Designing a minibinder against an alphaproteobacterial 8-oxo-dGTP diphosphatase

The target is 8-oxo-dGTP diphosphatase from Alphaproteobacteria, and the starting design is a 90-residue minibinder built largely of strands.

Target sequence: MLITEADTSPPVPSDGCWNAPEPPPGAGRPIVLVAAAALVDADGRVLLTRRPEGKTMAGLWEFPGGKVGDGETPEEALVRELEEELGIDTRRSCLAPIGFASHAYADFHLLMPLYVCRTWQGTPHAREGQELAWVRPARLGDYAMPPADAPLVPLLRDLL

Starting design: MKIEILKGSIYYEGDDFIIEPEYKIKDGPLPGSGIVIDHEKNEITVFEKKFSLDNKVIKTQNTSDKYELTETFRIEDDILKIRLELKKIN

The binder lays its strands across an exposed, mostly hydrophobic sheet on the target. Binder residues Ile19, Pro21, Ile82 and Leu84 gather around the target's Phe100, with binder Glu71 hydrogen bonding to target Ser102 nearby. To one side, the binder's Lys2 and Ile5 meet Asp158 and Leu159 on a target helix. Every structure here is a computer prediction, and every effect is calculated from the modelled interface rather than measured. Each round applies its substitutions to the current lead, the best design so far, and is compared with it.

1. The predicted effect of I5H, L69V and L86R is negative. In the starting design, these binder positions rest against the target's Leu159, His109 and Leu111, respectively. The variant cannot be placed reliably, so its contacts are unknown. Putting polar or charged groups against two leucines is a plausible cost, though the shorter valine may contribute too.

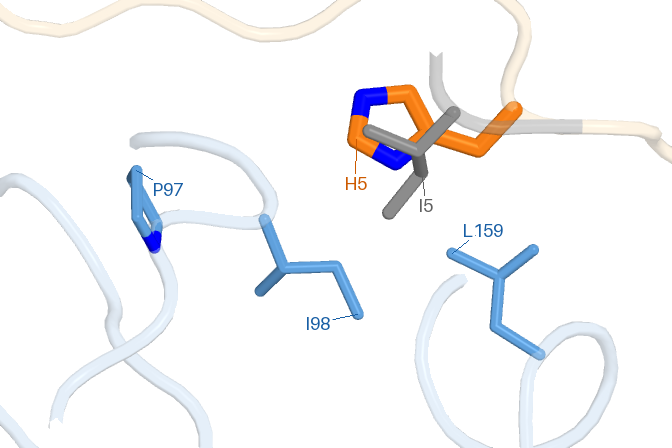
I5H near target Pro97, Ile98 and Leu159, with the old side chain in gray, the new one in orange and target residues in blue. Each close-up shows one of several predicted models, with close polar atoms joined by dashes; the text follows the consensus of the predictions, so the two can differ.

2. K49Q, F51Y and E71N together have a negative predicted effect. The binder moves, with Gln49 settling against target Pro24 and Pro25 and Tyr51 only grazing target Pro23. The binder's shorter Asn71 loses the hydrogen bond to target Ser102, while its Leu69 and Ile82 leave target His109 and Phe100. The new peripheral contacts apparently fail to repay the losses on the sheet.

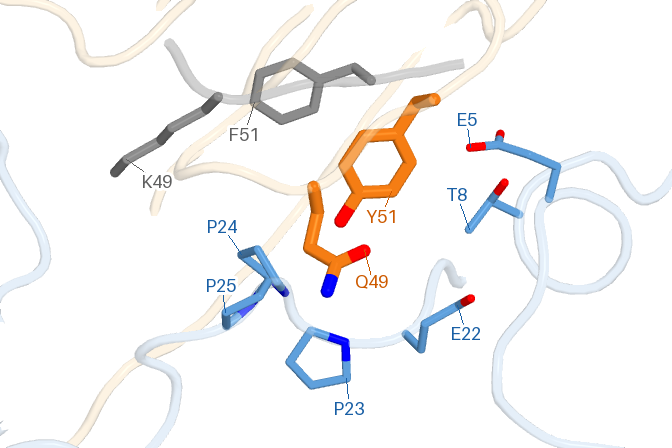
K49Q and F51Y near target Glu22, Pro23, Pro24 and Pro25, with the old binder overlaid on the new pose.

3. For Q61R, L84F and L86H, the predicted effect is strongly negative. Binder Gln61 has no stable contact to lose, but the two leucines on strand 8 lie against target Phe100 and Leu111. No dependable pose emerges once rings replace them. Crowding is possible, although the three substitutions cannot be separated.

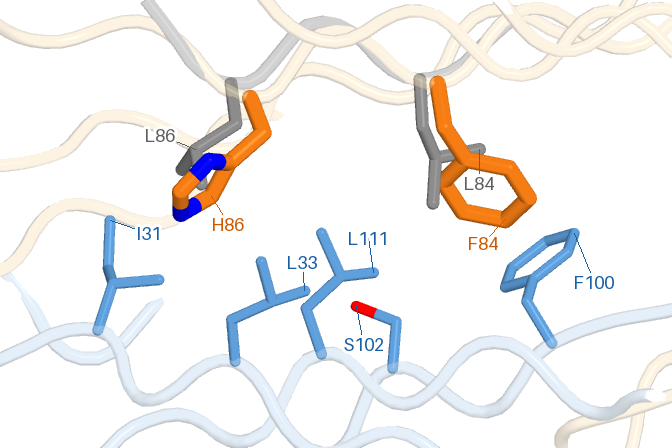
L84F and L86H near target Ile31, Phe100 and Leu111, with the variant overlaid on the earlier pose.

4. P21V, F47H and E71K give a strongly negative predicted effect. Beforehand, binder Pro21 contacts target Phe100, binder Phe47 brushes target Pro151, and binder Glu71 bonds to target Ser102. The variant's position is too uncertain to read. Reversing the charge at 71 and making the ring at 47 polar are both candidate causes.

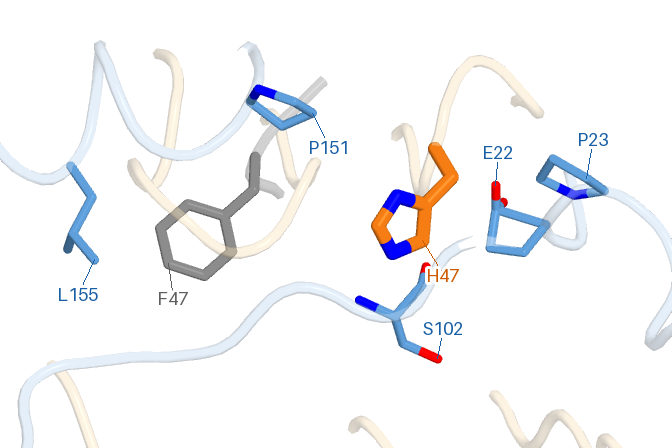
F47H near target Pro151 and Leu155, with the variant overlaid on the earlier pose.

5. With K2R and I3K, the predicted effect is neutral. In a shifted pose, binder Arg2 gives up the lysine's contact with target Asp158, while binder Lys3 lies against target Leu159 and binder Asn62 reaches target Ile31. Gains and losses seem to cancel, and the starting design remains the current lead.

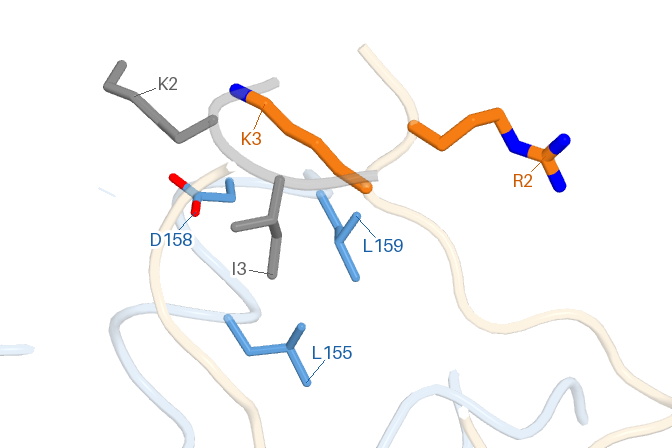
K2R and I3K beside target Leu155, Asp158 and Leu159.

6. K50L with N55V has a negative predicted effect. Binder position 50 makes no lasting contact as lysine or leucine. In the neighboring loop, binder Asn55 rests on target Asn19, and valine loses that contact as the pose changes. Extra hydrophobicity probably offers little where it finds no partner.

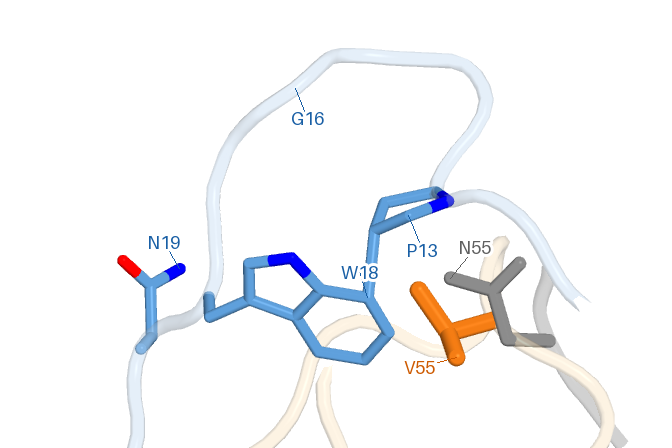
N55V near target Trp18 and Asn19.

7. The predicted effect of P21V and G34A is positive. Binder Val21 only skims target Ile98, Gly99 and Phe100, but binder Ala34 now nestles against target Pro154 and Leu155 and makes a backbone hydrogen bond to target Asp158, where glycine had no regular contact. The binder resettles, bringing its Tyr23 onto target Leu155 and its Leu84 onto target Leu111, while its Phe17 and Ile19 lose some packing. A small methyl group plausibly suits the helix surface, though neither substitution is tested alone. Both carry forward into the current lead.

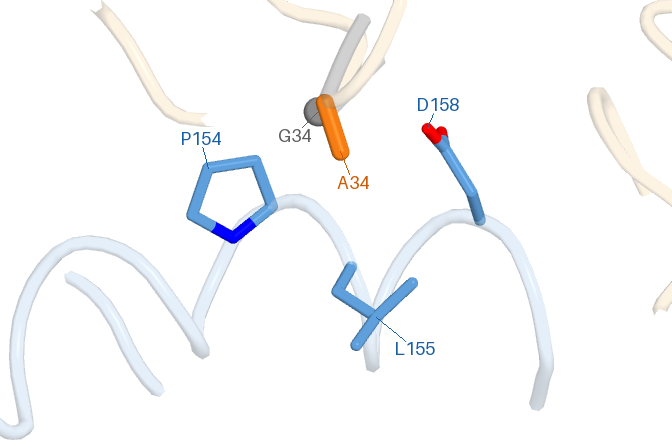
G34A beside target Pro154, Leu155 and Asp158.

8. D16N and I19E leave the prediction essentially unchanged. Binder position 16 stays out of contact, and binder Glu19 lies on target Phe100 as isoleucine did, perhaps using the nonpolar stem of its side chain. As the pose adjusts, binder Phe17 trades target Leu33 and Leu111 for Pro113. Neither substitution is kept.

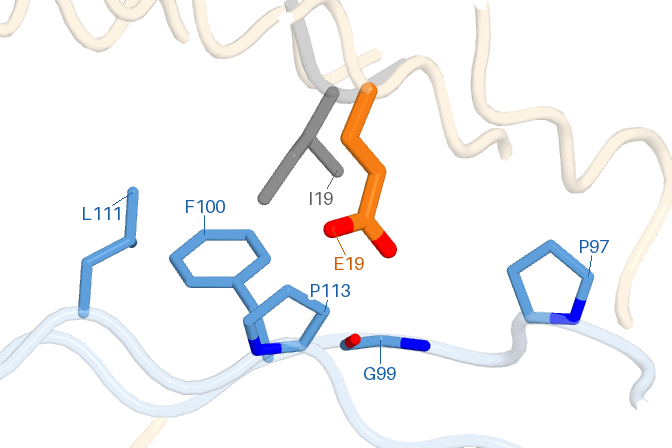
I19E near target Phe100, Leu111 and Pro113.

9. For Y12M and V21S, the predicted effect is negative. Binder Tyr12 lightly touches target Leu33 and Pro74, and binder Val21 the strand around target Phe100; neither replacement holds a contact. Binder Tyr23 and Leu84 also lose their packing on target Leu155 and Leu111, despite gains elsewhere, including a hydrogen bond from binder Ser33 to target Asp158. Lightly contacting residues may help support their neighbors.

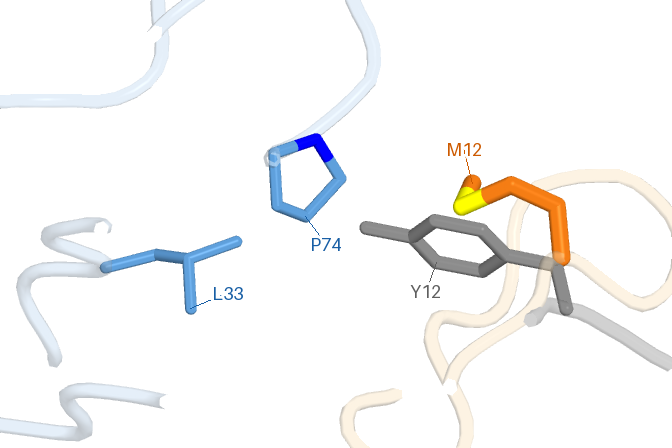
Y12M near target Leu33 and Pro74.

10. S9T and L84F produce a strongly negative predicted effect. Binder Ser9 only brushes target Pro97, whereas binder Leu84 sits against both Phe100 and Leu111 of the target. The variant has no trustworthy pose. Since L84F also appears in round 3, a reasonable inference is that this spot lacks room for phenylalanine.

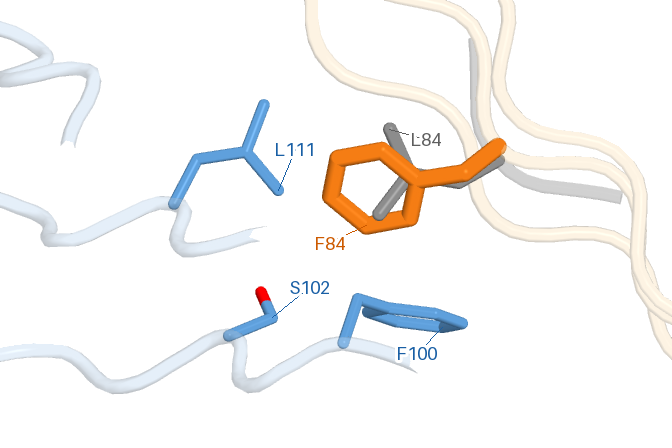
L84F beside target Phe100, Ser102 and Leu111.

11. The predicted effect is strongly negative for F47Y with L86F. In the current lead, binder Phe47 contacts target Leu155 and binder Leu86 contacts target Ile31. The model cannot settle on a placement for the variant. Either an added hydroxyl near the helix or added bulk against the sheet could be responsible.

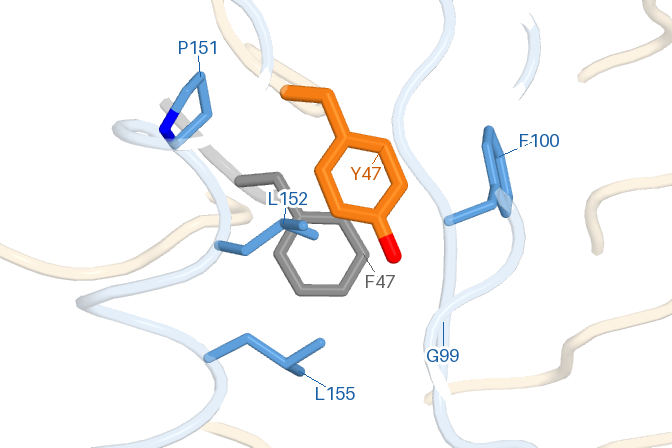
F47Y near target Phe100, Pro151 and Leu155.

12. F17L with L86H has a neutral predicted effect and is not carried forward. Binder Leu17 keeps target Leu33 and Pro74 but no longer reaches Leu111. In the shifted pose, binder His86 covers that leucine as well as target Ile31, which may compensate. Histidine can therefore fit here, adding to the suspicion of L84F in round 3.

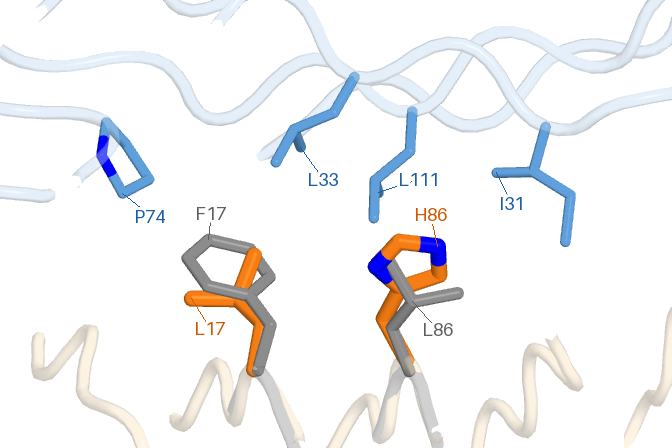
F17L and L86H near target Ile31, Leu33, Pro74 and Leu111, with the old binder overlaid on the new pose.

13. Together, K2L, Y12T and S33T have a negative predicted effect. Binder Leu2 still meets target Asp158, and binder Thr33 grazes target Pro154 and Asp158 much as serine did. Binder Thr12 loses its light contacts, and binder Phe17 and Leu84 both leave target Leu111. Thinner coverage of the sheet may outweigh the additions, which include a hydrogen bond between binder Asn62 and target His109.

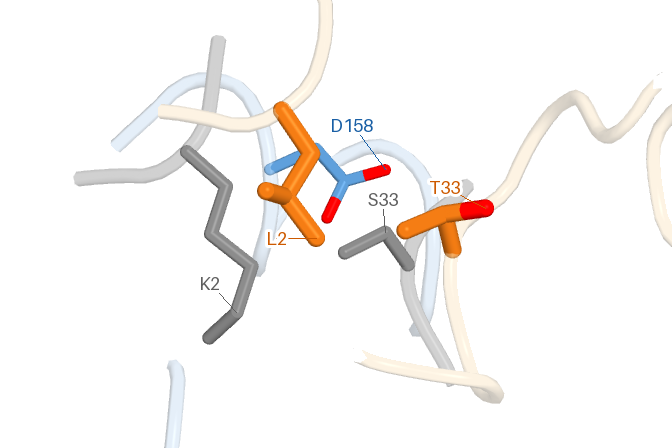
K2L and S33T beside target Asp158.

14. Y23R and L84I are negative in their predicted effect. Binder Tyr23 hydrogen bonds to the backbone of target Ile98 while packing against target Leu155, and arginine does neither. Binder Ile84 retains target Phe100 and Leu111, but the pose moves and the binder loop holding Gly32 and Ala34 loses helix contacts. Losing the tyrosine, which links sheet and helix, is the likelier explanation.

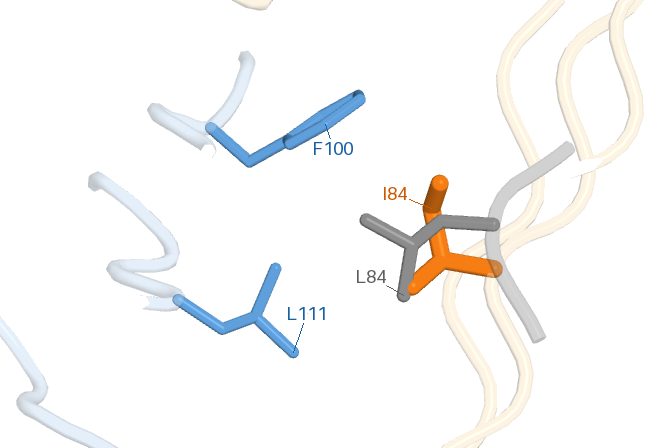
L84I beside target Phe100 and Leu111.

15. I5A, F17I and L86M have a strongly negative predicted effect. The binder shifts, with its Ala5 keeping target Leu159 but losing Ile98. Binder Ile17 merely brushes target Leu33, where phenylalanine covered Leu33, Pro74 and Leu111. Binder Met86 spreads across target Ile31, Leu33 and Leu111, apparently without making up for the packing lost at the other two sites.

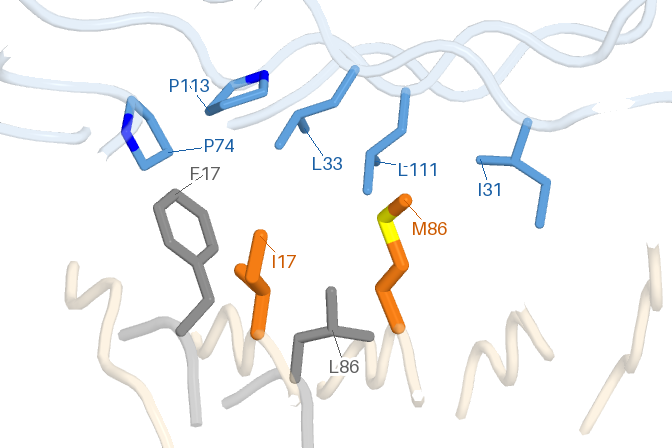
F17I and L86M near target Ile31, Leu33, Pro74 and Leu111.

16. For Y23L, A34S and I35V, the predicted effect is strongly negative, and no reliable pose remains. Leucine cannot supply binder Tyr23's hydrogen bond to target Ile98, and serine adds a polar group where binder Ala34 meets target Pro154 and Leu155. Binder Ile35 has only a glancing contact with target Asp158, so the first two substitutions are the more plausible causes.

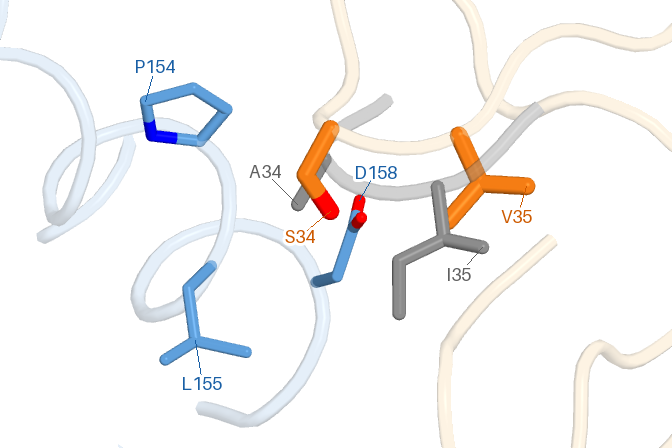
A34S and I35V near target Pro154, Leu155 and Asp158, with the variant overlaid on the earlier pose.

17. E71D with L86I gives a strongly negative predicted effect. The binder's shorter Asp71 loses the hydrogen bond to target Ser102 and only skims Phe100. Binder Ile86 keeps target Ile31 and adds Leu111 in an altered pose. Glutamate's reach may matter, but the contacts do not fully explain so large an effect.

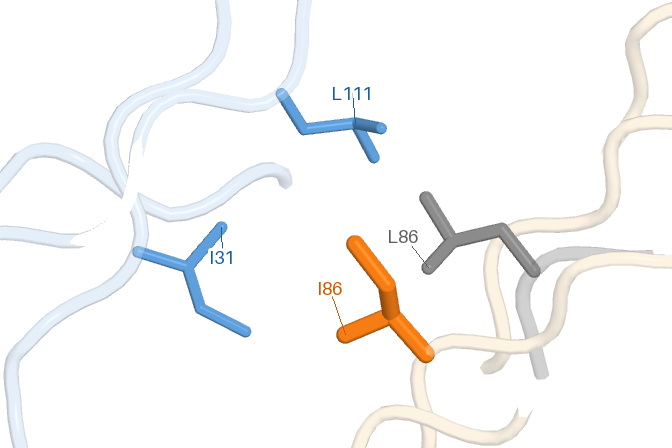
L86I beside target Ile31 and Leu111.

18. The predicted effect of K2Y, I82H and R83S is positive. Binder Tyr2 and His82 put rings against target Asp158 and Phe100, the same partners as before, and binder Ser83 now grazes Phe100. Binder Ile3 gains a backbone hydrogen bond to target Asp158, while binder Glu48 and Tyr67 reach target Pro154 and Arg29. The binder's Gly32 and Glu71 lose their bonds to target Arg157 and Ser102, and its Ala34 leaves target Leu155. Flat rings may seat better here, but credit belongs to the set, and all three are kept.

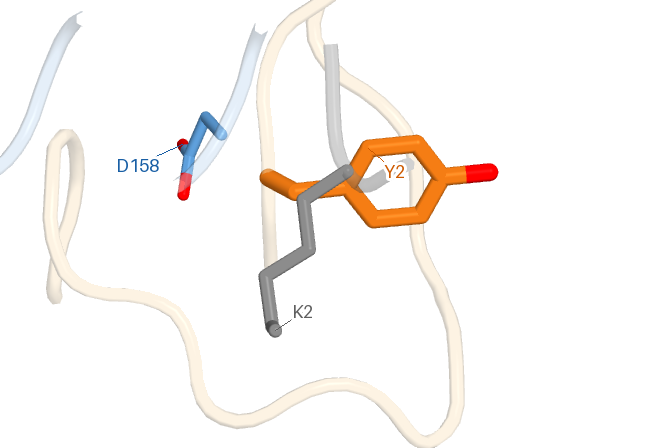
K2Y beside target Asp158.

The best design overall is the one from round 18, carrying K2Y, P21V, G34A, I82H and R83S. It is predicted to be far better than the start, with a confidently modelled interface.

Final design: MYIEILKGSIYYEGDDFIIEVEYKIKDGPLPGSAIVIDHEKNEITVFEKKFSLDNKVIKTQNTSDKYELTETFRIEDDILKHSLELKKIN

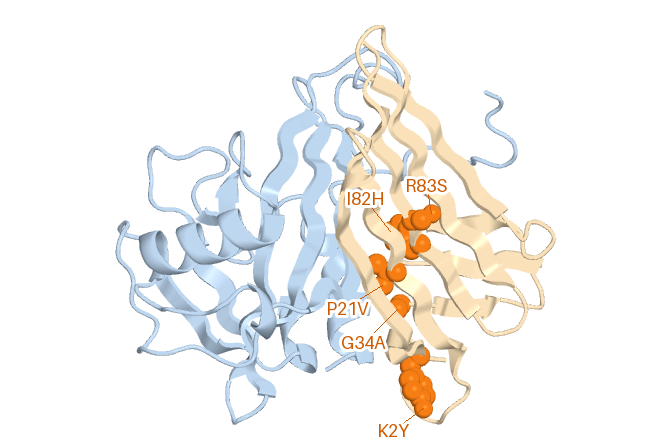
The final complex, with the target in pale blue, the binder in pale orange and side chains that differ from the start as orange spheres.

The predictions favor a binder that covers the target's hydrophobic sheet and also grips the adjacent helix. Because substitutions come in groups, preferences at single positions remain inferences. On the sheet, they favor leucine at binder position 84 against target Phe100 and Leu111, with histidine accepted at 82 and glutamate tolerated at 19. Phenylalanine or leucine at binder 17 covers target Leu33 and Pro74, and leucine or histidine at binder 86 covers target Ile31. Glutamate fares best at binder 71, although the final design has it against target Phe100, without the Ser102 bond.

Toward the helix, the predictions favor binder Tyr23 bridging the target's Ile98 backbone and Leu155, with binder Ile5 against target Ile98 and Leu159 and binder Phe47 against target Leu155. A small alanine suits binder position 34 beside target Pro154. Target Asp158 is met by the ring of binder Tyr2 and by hydrogen bonds from binder Ser33 and the backbone of binder Ile3.

The predictions argue against phenylalanine at binder position 84, shortening or reversing the charge at 71, and replacing binder Ile5, Tyr12, Tyr23 or Phe47 with the alternatives tried. Extra contacts at binder position 86 are no guarantee of improvement, particularly when packing elsewhere is lost.